Biochemist: The target is DNA polymerase subunit beta from Nitrososphaerota.

Target sequence: MARKTFIDLLIEGAEERSRFFRDFIKYAEKVKEIVKQRDPDARVMLFGSAVKGELRPDSDIDLLIITDIAEELDERIGLRMEVMKILGEGSPFEIHIVTAEEYEGWYRRFIDRFLEL

Starting minibinder: NRLERYRSELRILAQQFAAGIGGEIEDTEEFREELREAFRRYVEYFRFLLIDEDDEEADEAFDEAFDEVFDELLQ

The two are predicted to dock like this:
């Protein structure tokens, strides 16, 4: 009984994780909706392995959120918490929340391919 | 080659699967087929990330790699 339940949980976890990889644009668009509620001028982009078609079972899905509300620490933390709540604890998403200045100064030159939502 | 690529990818999945089980495989002979089918279901959720081609040779290579990696998992 305990072994069967344990295997069922493992399979359920694999199903959940695979849905993120299969439908990551849909999940990213849900995040964009939440972000835009806080800052209508925010930009949300996918980059990394997901956009390049190089996802593996152990990959991260990189999501960049560019918003000047992140200048305020409390706002940056609150937004991260809300985004992580939508995606769930086991999500393969890696969330990057930055200001426009941080994007132009650091991230822009390291992102070769992206999908802006 | 393609078979070696599938072996490498499936070993990554096998490590994740084994970590999730936590090492309770003492009675593997009685549960071997159940464990094999569990690993097959686990792998099938990620198959679309591992196989770029849709042909019989790719399927055969993948199945061969699966059998090899599953046997390794039980060691």
């Amino acid at each position: 009984m305990a072994r069967k339940t344990f295997i069922d949980l493992l399979i359920e976890g694999a199903e959940e994780r695979s849905r993120f990889f299969r439908d990551f644009i849909k999940y990213a668009e849900k995040v964009k909706e939440i972000v835009k509620q806080r800052d209508p001028d925010a930009r949300v982009m996918l980059f990394g392995s997901a956009v390049k078609g190089e996802l593996r079972p152990d990959s991260d899905i990189d999501l960049l959120i560019i918003t000047d509300i992140a200048e305020e620490l409390d706002e940056r933390i609150g937004l991260r918490m809300e985004v992580m709540k939508i995606l769930g604890e086991g999500s393969p998403f890696e969330i990057h929340i930055v200001t426009a200045e941080e994007y132009e100064g650091w991230y822009r030159r390291f992102i070769d391919r992206f999908l802006e939502l | 080659n393609r078979l070696e690529r599938y072996r490498s990818e499936l070993r990554i999945l096998a490590q994740q699967f084994a970590a999730g089980i936590g090492g309770e495989i003492e009675d593997t002979e009685e549960f071997r087929e159940e464990l094999r089918e569990a690993f097959r279901r686990y792998v099938e959720y990620f198959r679309f990330l591992l196989i770029d081609e849709d042909d019989e040779e790719a399927d055969e290579a993948f199945d061969e790699a699966f059998d090899e990696v599953f046997d390794e998992l039980l060691q």

Structural biologist: Every structure and outcome here is a computed prediction; nothing has been measured.

Biochemist: The first round is F46W+F48R. How does it fare?

Structural biologist: It ranks worse. Both phenylalanines sit on the binder's second helix, F46 against target A14, R17, S18, F21 and P57, and F48 against target F21 and R22. The variant has no reliable placement, so extra bulk at 46 and a positive charge near R22 are only suspects.

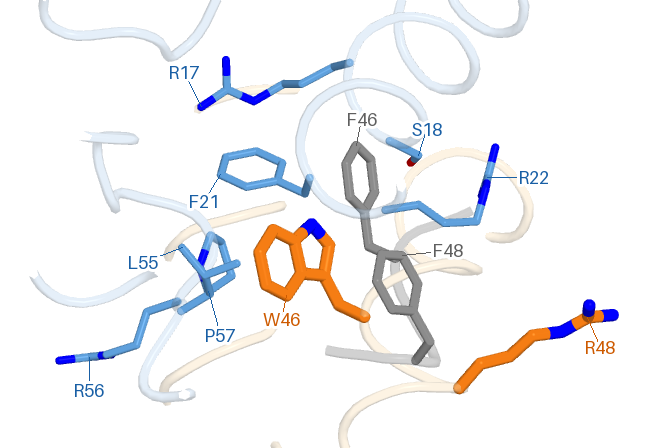
F46W+F48R near target F21, R22 and P57, with old side chains gray, new ones orange and target residues blue. Only one of the repeated predictions is pictured each time, with dashes for its possible hydrogen bonds; some don't hold up in repeat predictions, and the text doesn't count them.

Biochemist: What about F31G+F46L?

Structural biologist: That ranks far worse. Glycine removes the second-helix ring that touched target R3, while leucine offers less surface than F46 did. Either could weaken the packing, but the binder's position becomes too uncertain to tell.

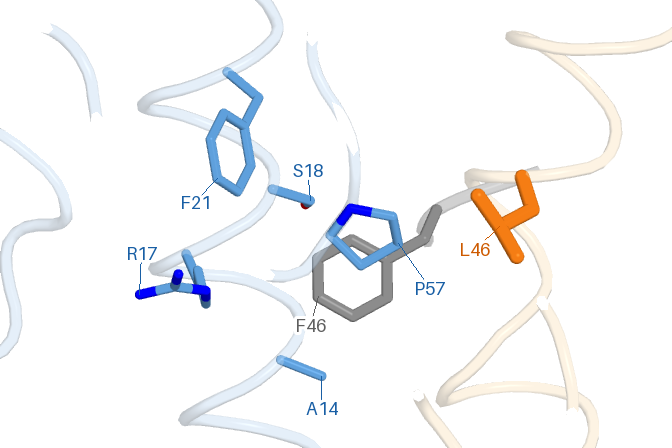
F46L, overlaid on the earlier pose, with target A14, R17, S18, F21 and P57.

Biochemist: And F17L+L50Q?

Structural biologist: Far worse too, again without a dependable pose. F17, on the binder's first helix, lay against target L10, and loop residue L50 against target P57. Shrinking one and making the other polar may erode both hydrophobic contacts.

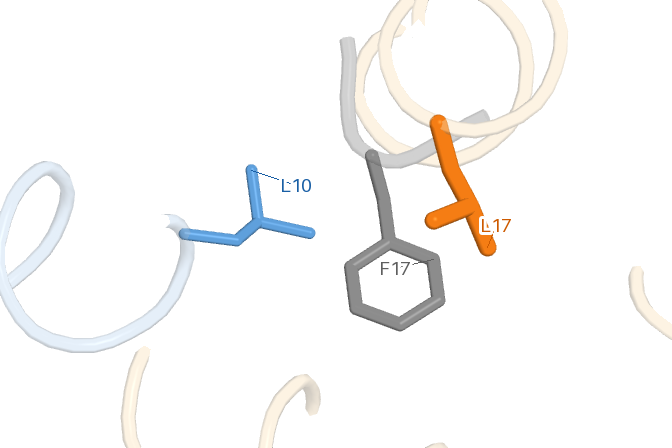
F17L, overlaid on the earlier pose, with target L10.

Biochemist: What does Y45L do?

Structural biologist: It ranks better and becomes the working design. The second-helix tyrosine rested on target A14, E15 and S18. Leucine keeps the first two, a backbone hydrogen bond forms to S18, and binder A38 reaches target I7. A smaller side chain may let the two helices settle together more snugly.

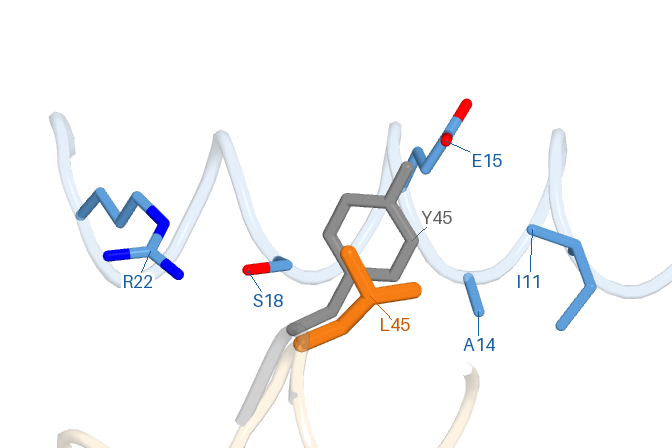
Y45L with target A14, E15 and S18.

Biochemist: Next is F48E.

Structural biologist: The ranking is worse. The ring covered target F21 and R22, whereas glutamate only grazes R22. Despite new contacts elsewhere, binder L45 loses its hydrogen bond and F46 loses target A14 and R17. Nonpolar surface seems more useful here than a charge opposite to arginine's.

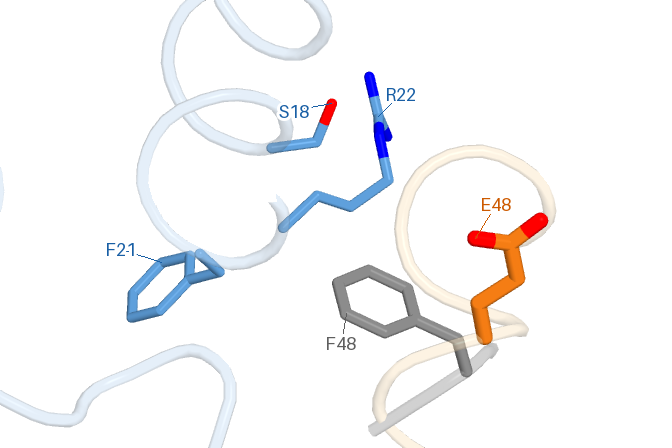
F48E with target S18, F21 and R22.

Biochemist: How about E24P?

Structural biologist: It ranks about the same and isn't kept. Neither residue holds a lasting target contact, and this binder loop apparently tolerates proline's rigidity.

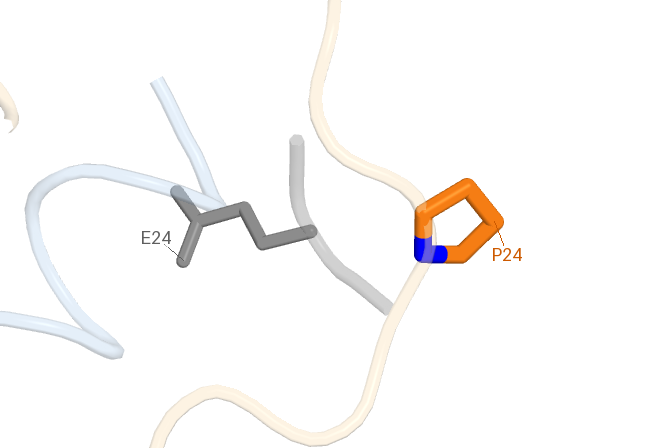
E24P, with the old binder overlaid on the new pose and no target residue close enough to draw.

Biochemist: And L49F?

Structural biologist: The ranking holds level, so leucine stays. At the end of the second helix, both side chains meet target F21, L55, R56 and P57. Gains and losses elsewhere may offset each other, and the site seems to accept either hydrophobic shape.

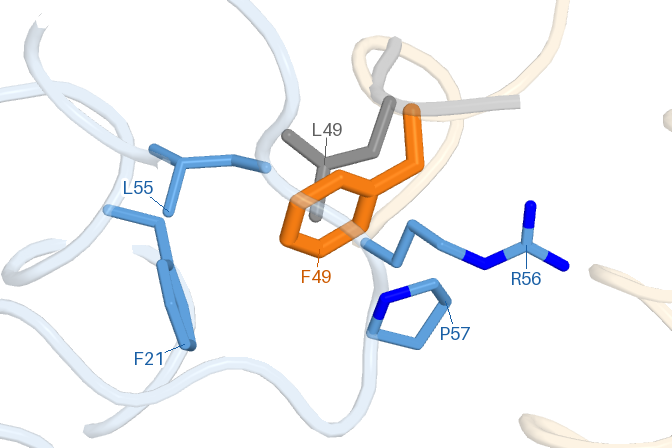
L49F with target F21, L55, R56 and P57.

Biochemist: What happens with F48D?

Structural biologist: It ranks worse. Aspartate makes no consistent contact where the ring met target F21 and R22, and binder L45 and F46 suffer the same losses as with glutamate. Both acids point to a need for packing here.

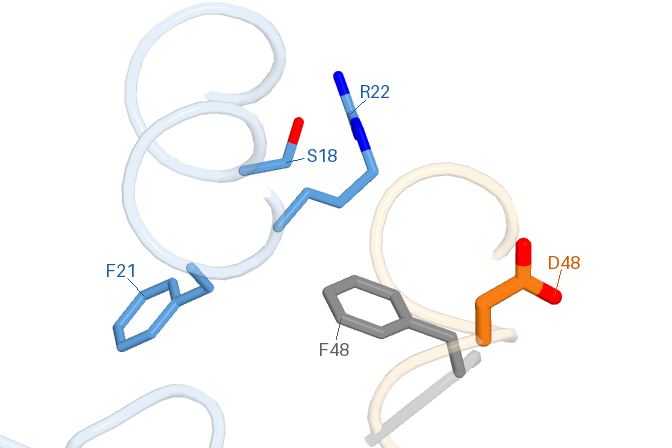
F48D with target S18, F21 and R22.

Biochemist: Then R41T?

Structural biologist: No real change in rank, and it isn't adopted. Threonine touches target I11 as the second-helix arginine did, though binder A38 leaves target I7. The contact probably relies on side-chain carbons more than charge.

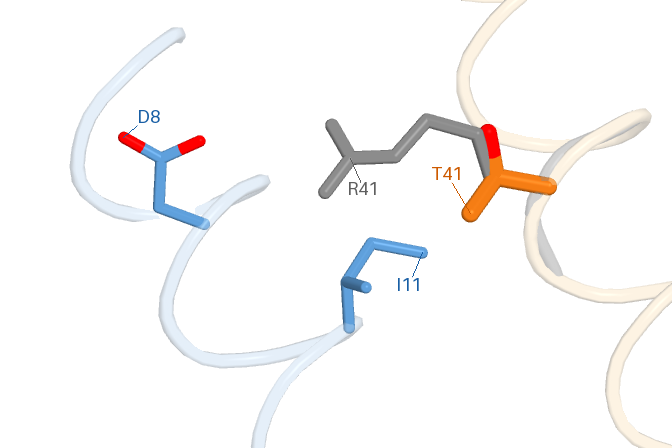
R41T with target D8 and I11.

Biochemist: How does E9V+I21L do?

Structural biologist: This pair ranks better and is carried forward. On the first helix, position 9 trades a salt bridge with target R56 for packing on P57, while binder S8 hydrogen-bonds to R56. In the binder's loop, position 21 shifts from target F6 to L10. Some second-helix packing is lost, but the new nonpolar contacts may outweigh that. Neither mutation can be credited alone.

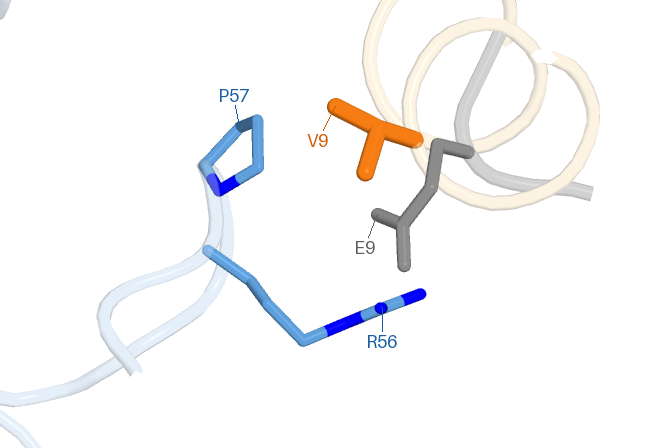
E9V with target R56 and P57.

Biochemist: And S8E+V9D on that design?

Structural biologist: It ranks better, giving a new working design. Binder position 8 exchanges its hydrogen bond for a salt bridge with target R56, and D9 adds another while still touching P57. Paired acids plausibly suit that arginine, even with the binder's positive R5 now close by, though their separate contributions are unknown.

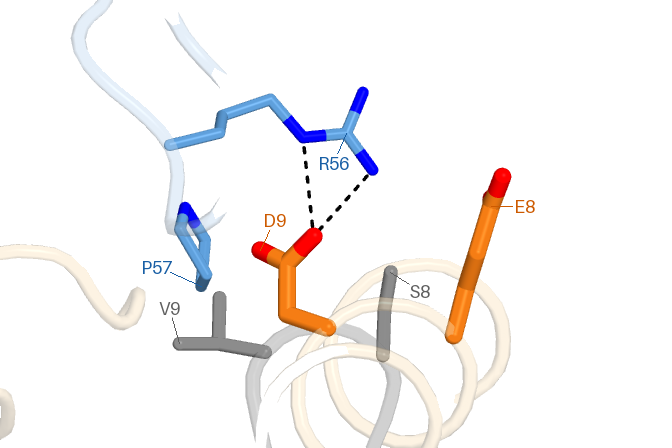
S8E+V9D with target R56 and P57.

Biochemist: What comes of D9Q+F31L?

Structural biologist: A far worse ranking. Neutral glutamine loses both the salt bridge to target R56 and the contact with P57. Binder position 31, by now resting on target F6, moves to R3 as leucine. Losing contacts in two separate places may explain the size of the drop.

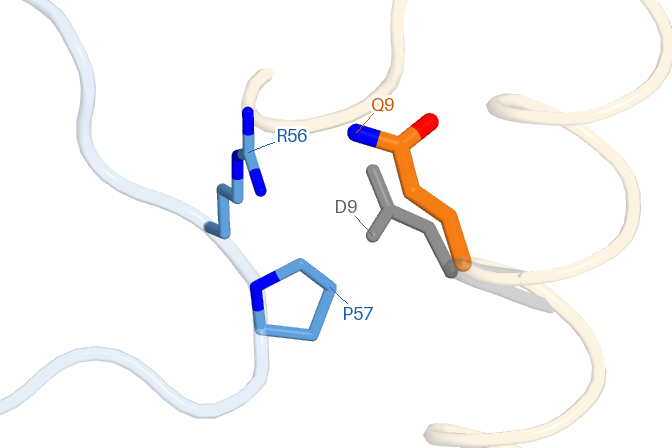
D9Q with target R56 and P57.

Biochemist: What about Y42R?

Structural biologist: That ranks worse. The second-helix tyrosine spanned target L10, I11 and A14; arginine keeps only A14 and approaches the target's positive R17. Binder F17, F31 and E34 also lose contacts. Lost hydrophobic cover and charge repulsion are the likely causes.

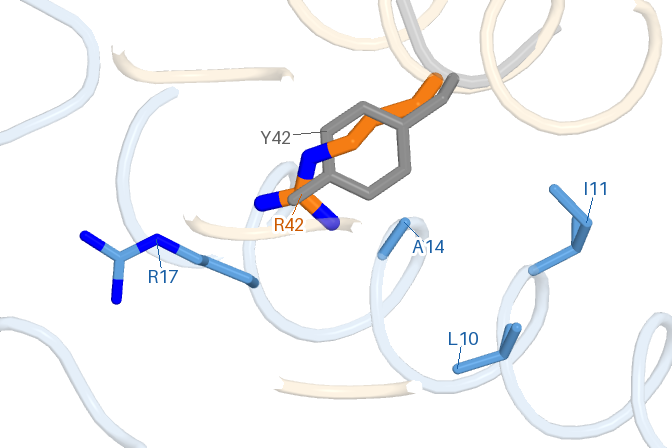
Y42R with target L10, I11, A14 and R17.

Biochemist: And E44F?

Structural biologist: It ranks much as before, so the working design stands. Although on the second helix, neither side chain engages the target steadily, leaving the ring nothing obvious to contribute.

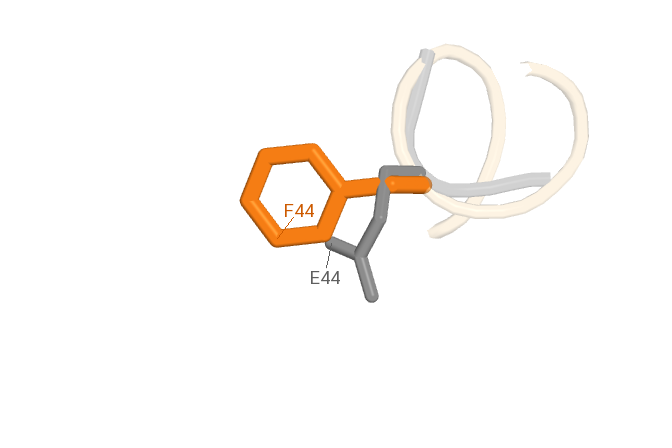
E44F, with no target residue close enough to draw.

Biochemist: How does F31L+L45P compare?

Structural biologist: It ranks worse. Binder L31 again trades target F6 for R3. P45 keeps L45's contacts with target A14 and E15 and a backbone hydrogen bond to R22, but loses the one to S18. Proline may strain the helix, though F31L could share the blame.

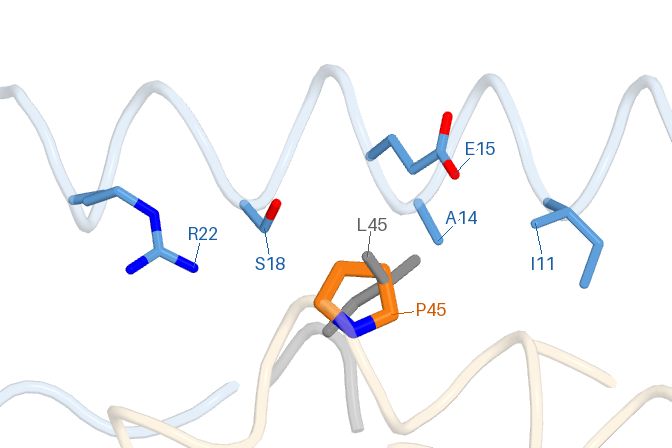
L45P with target A14, E15, S18 and R22.

Biochemist: Next comes E34R+L49Y.

Structural biologist: The pair ranks far worse. Second-helix position 34 still touches target I7, and Y49 keeps target F21, L55 and P57 while adding R56. Binder L45 loses its hydrogen bond to target S18, but that also happened with L49F at no cost. The contacts don't explain this drop.

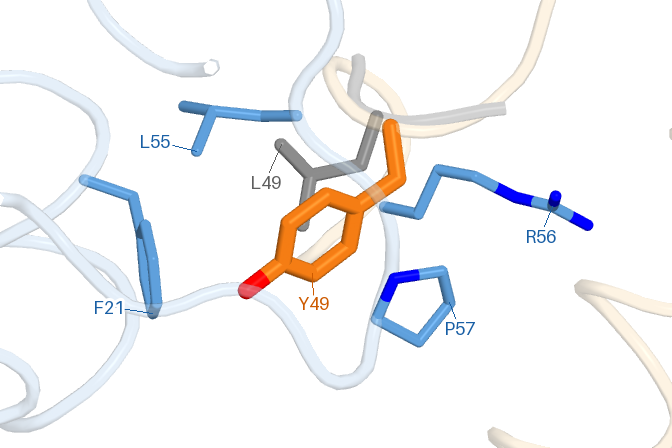
L49Y with target F21, L55, R56 and P57.

Biochemist: What does G22A do?

Structural biologist: It ranks worse. This binder loop glycine only brushed target F6, and alanine makes no lasting contact. Despite some gains elsewhere, binder F31 leaves F6 and E8 loses its salt bridge to target R56. Glycine may permit a backbone turn that positions both helices.

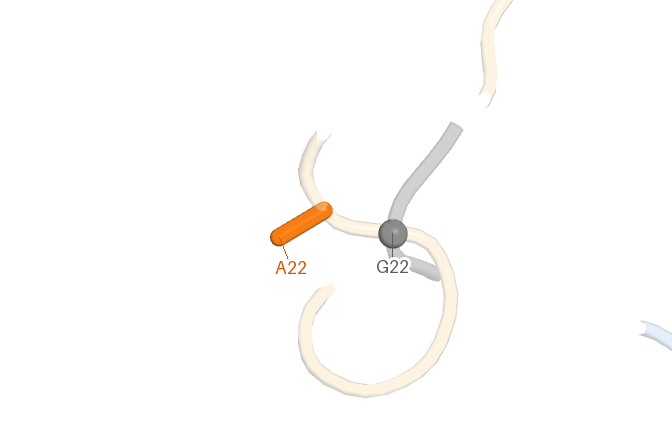
G22A, with the old binder overlaid on the new pose and no target residue close enough to draw.

Biochemist: And L21P+L49Y?

Structural biologist: It ranks far worse, with no trustworthy pose. Binder L21 covered target F6 and L10, and proline may distort that loop. Since phenylalanine was tolerated at 49, tyrosine's hydroxyl is also a suspect beside target F21, L55 and P57, but L49Y never appears alone.

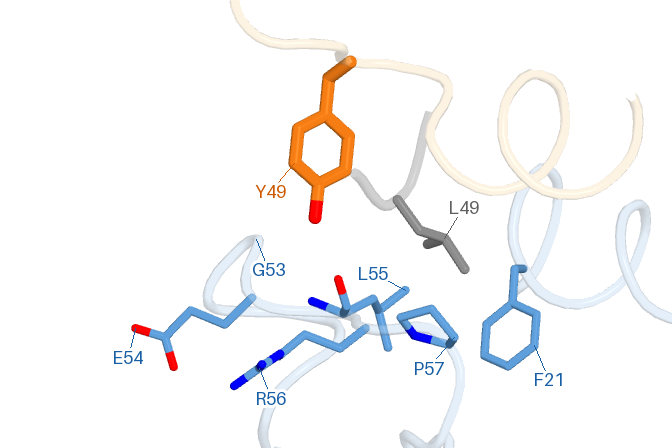
L49Y, overlaid on the earlier pose, with target F21, L55, R56 and P57.

Biochemist: Which design is best overall?

Structural biologist: The one carrying S8E+E9D+I21L+Y45L relative to the start. It ranks far better than the starting design, with a confidently predicted interface.

Final sequence: NRLERYREDLRILAQQFAAGLGGEIEDTEEFREELREAFRRYVELFRFLLIDEDDEEADEAFDEAFDEVFDELLQ

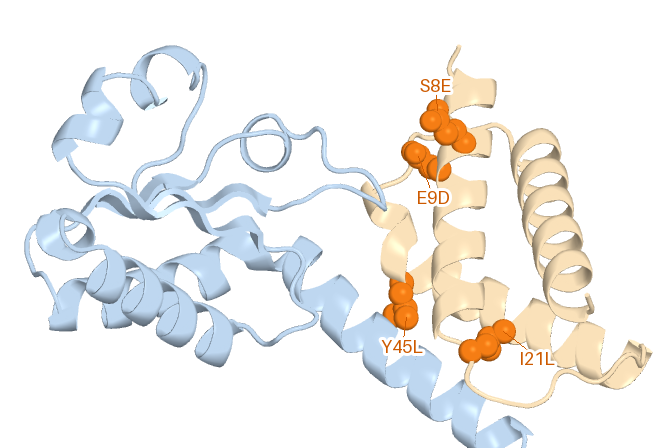
The final complex, with the target pale blue, the binder pale orange and side chains that differ from the start as orange spheres.

Biochemist: So what does this target want from a binder?

Structural biologist: The predictions favor broad hydrophobic coverage of the target helix running from F6 to R22. Binder F17, L21 and F31 cover target F6 and L10, and aromatic Y42 spans L10, I11 and A14. Further along, leucine suits binder position 45 better than tyrosine, F46 lies over target A14, R17 and S18, and F48 covers F21 and R22. Binder position 49 takes leucine or phenylalanine.

At the target's loop, the predictions favor acids at binder positions 8 and 9 facing R56, with I12 and L13 against P57. Binder positions 24, 41 and 44 look tolerant, and glycine is preferred to alanine at 22.

They disfavor acids at 48 and arginine at 42. Tyrosine at 49, proline at 21 or 45, glutamine at 9 and replacements for the rings at 17, 31 and 46 also look risky, though that evidence comes only from paired mutations.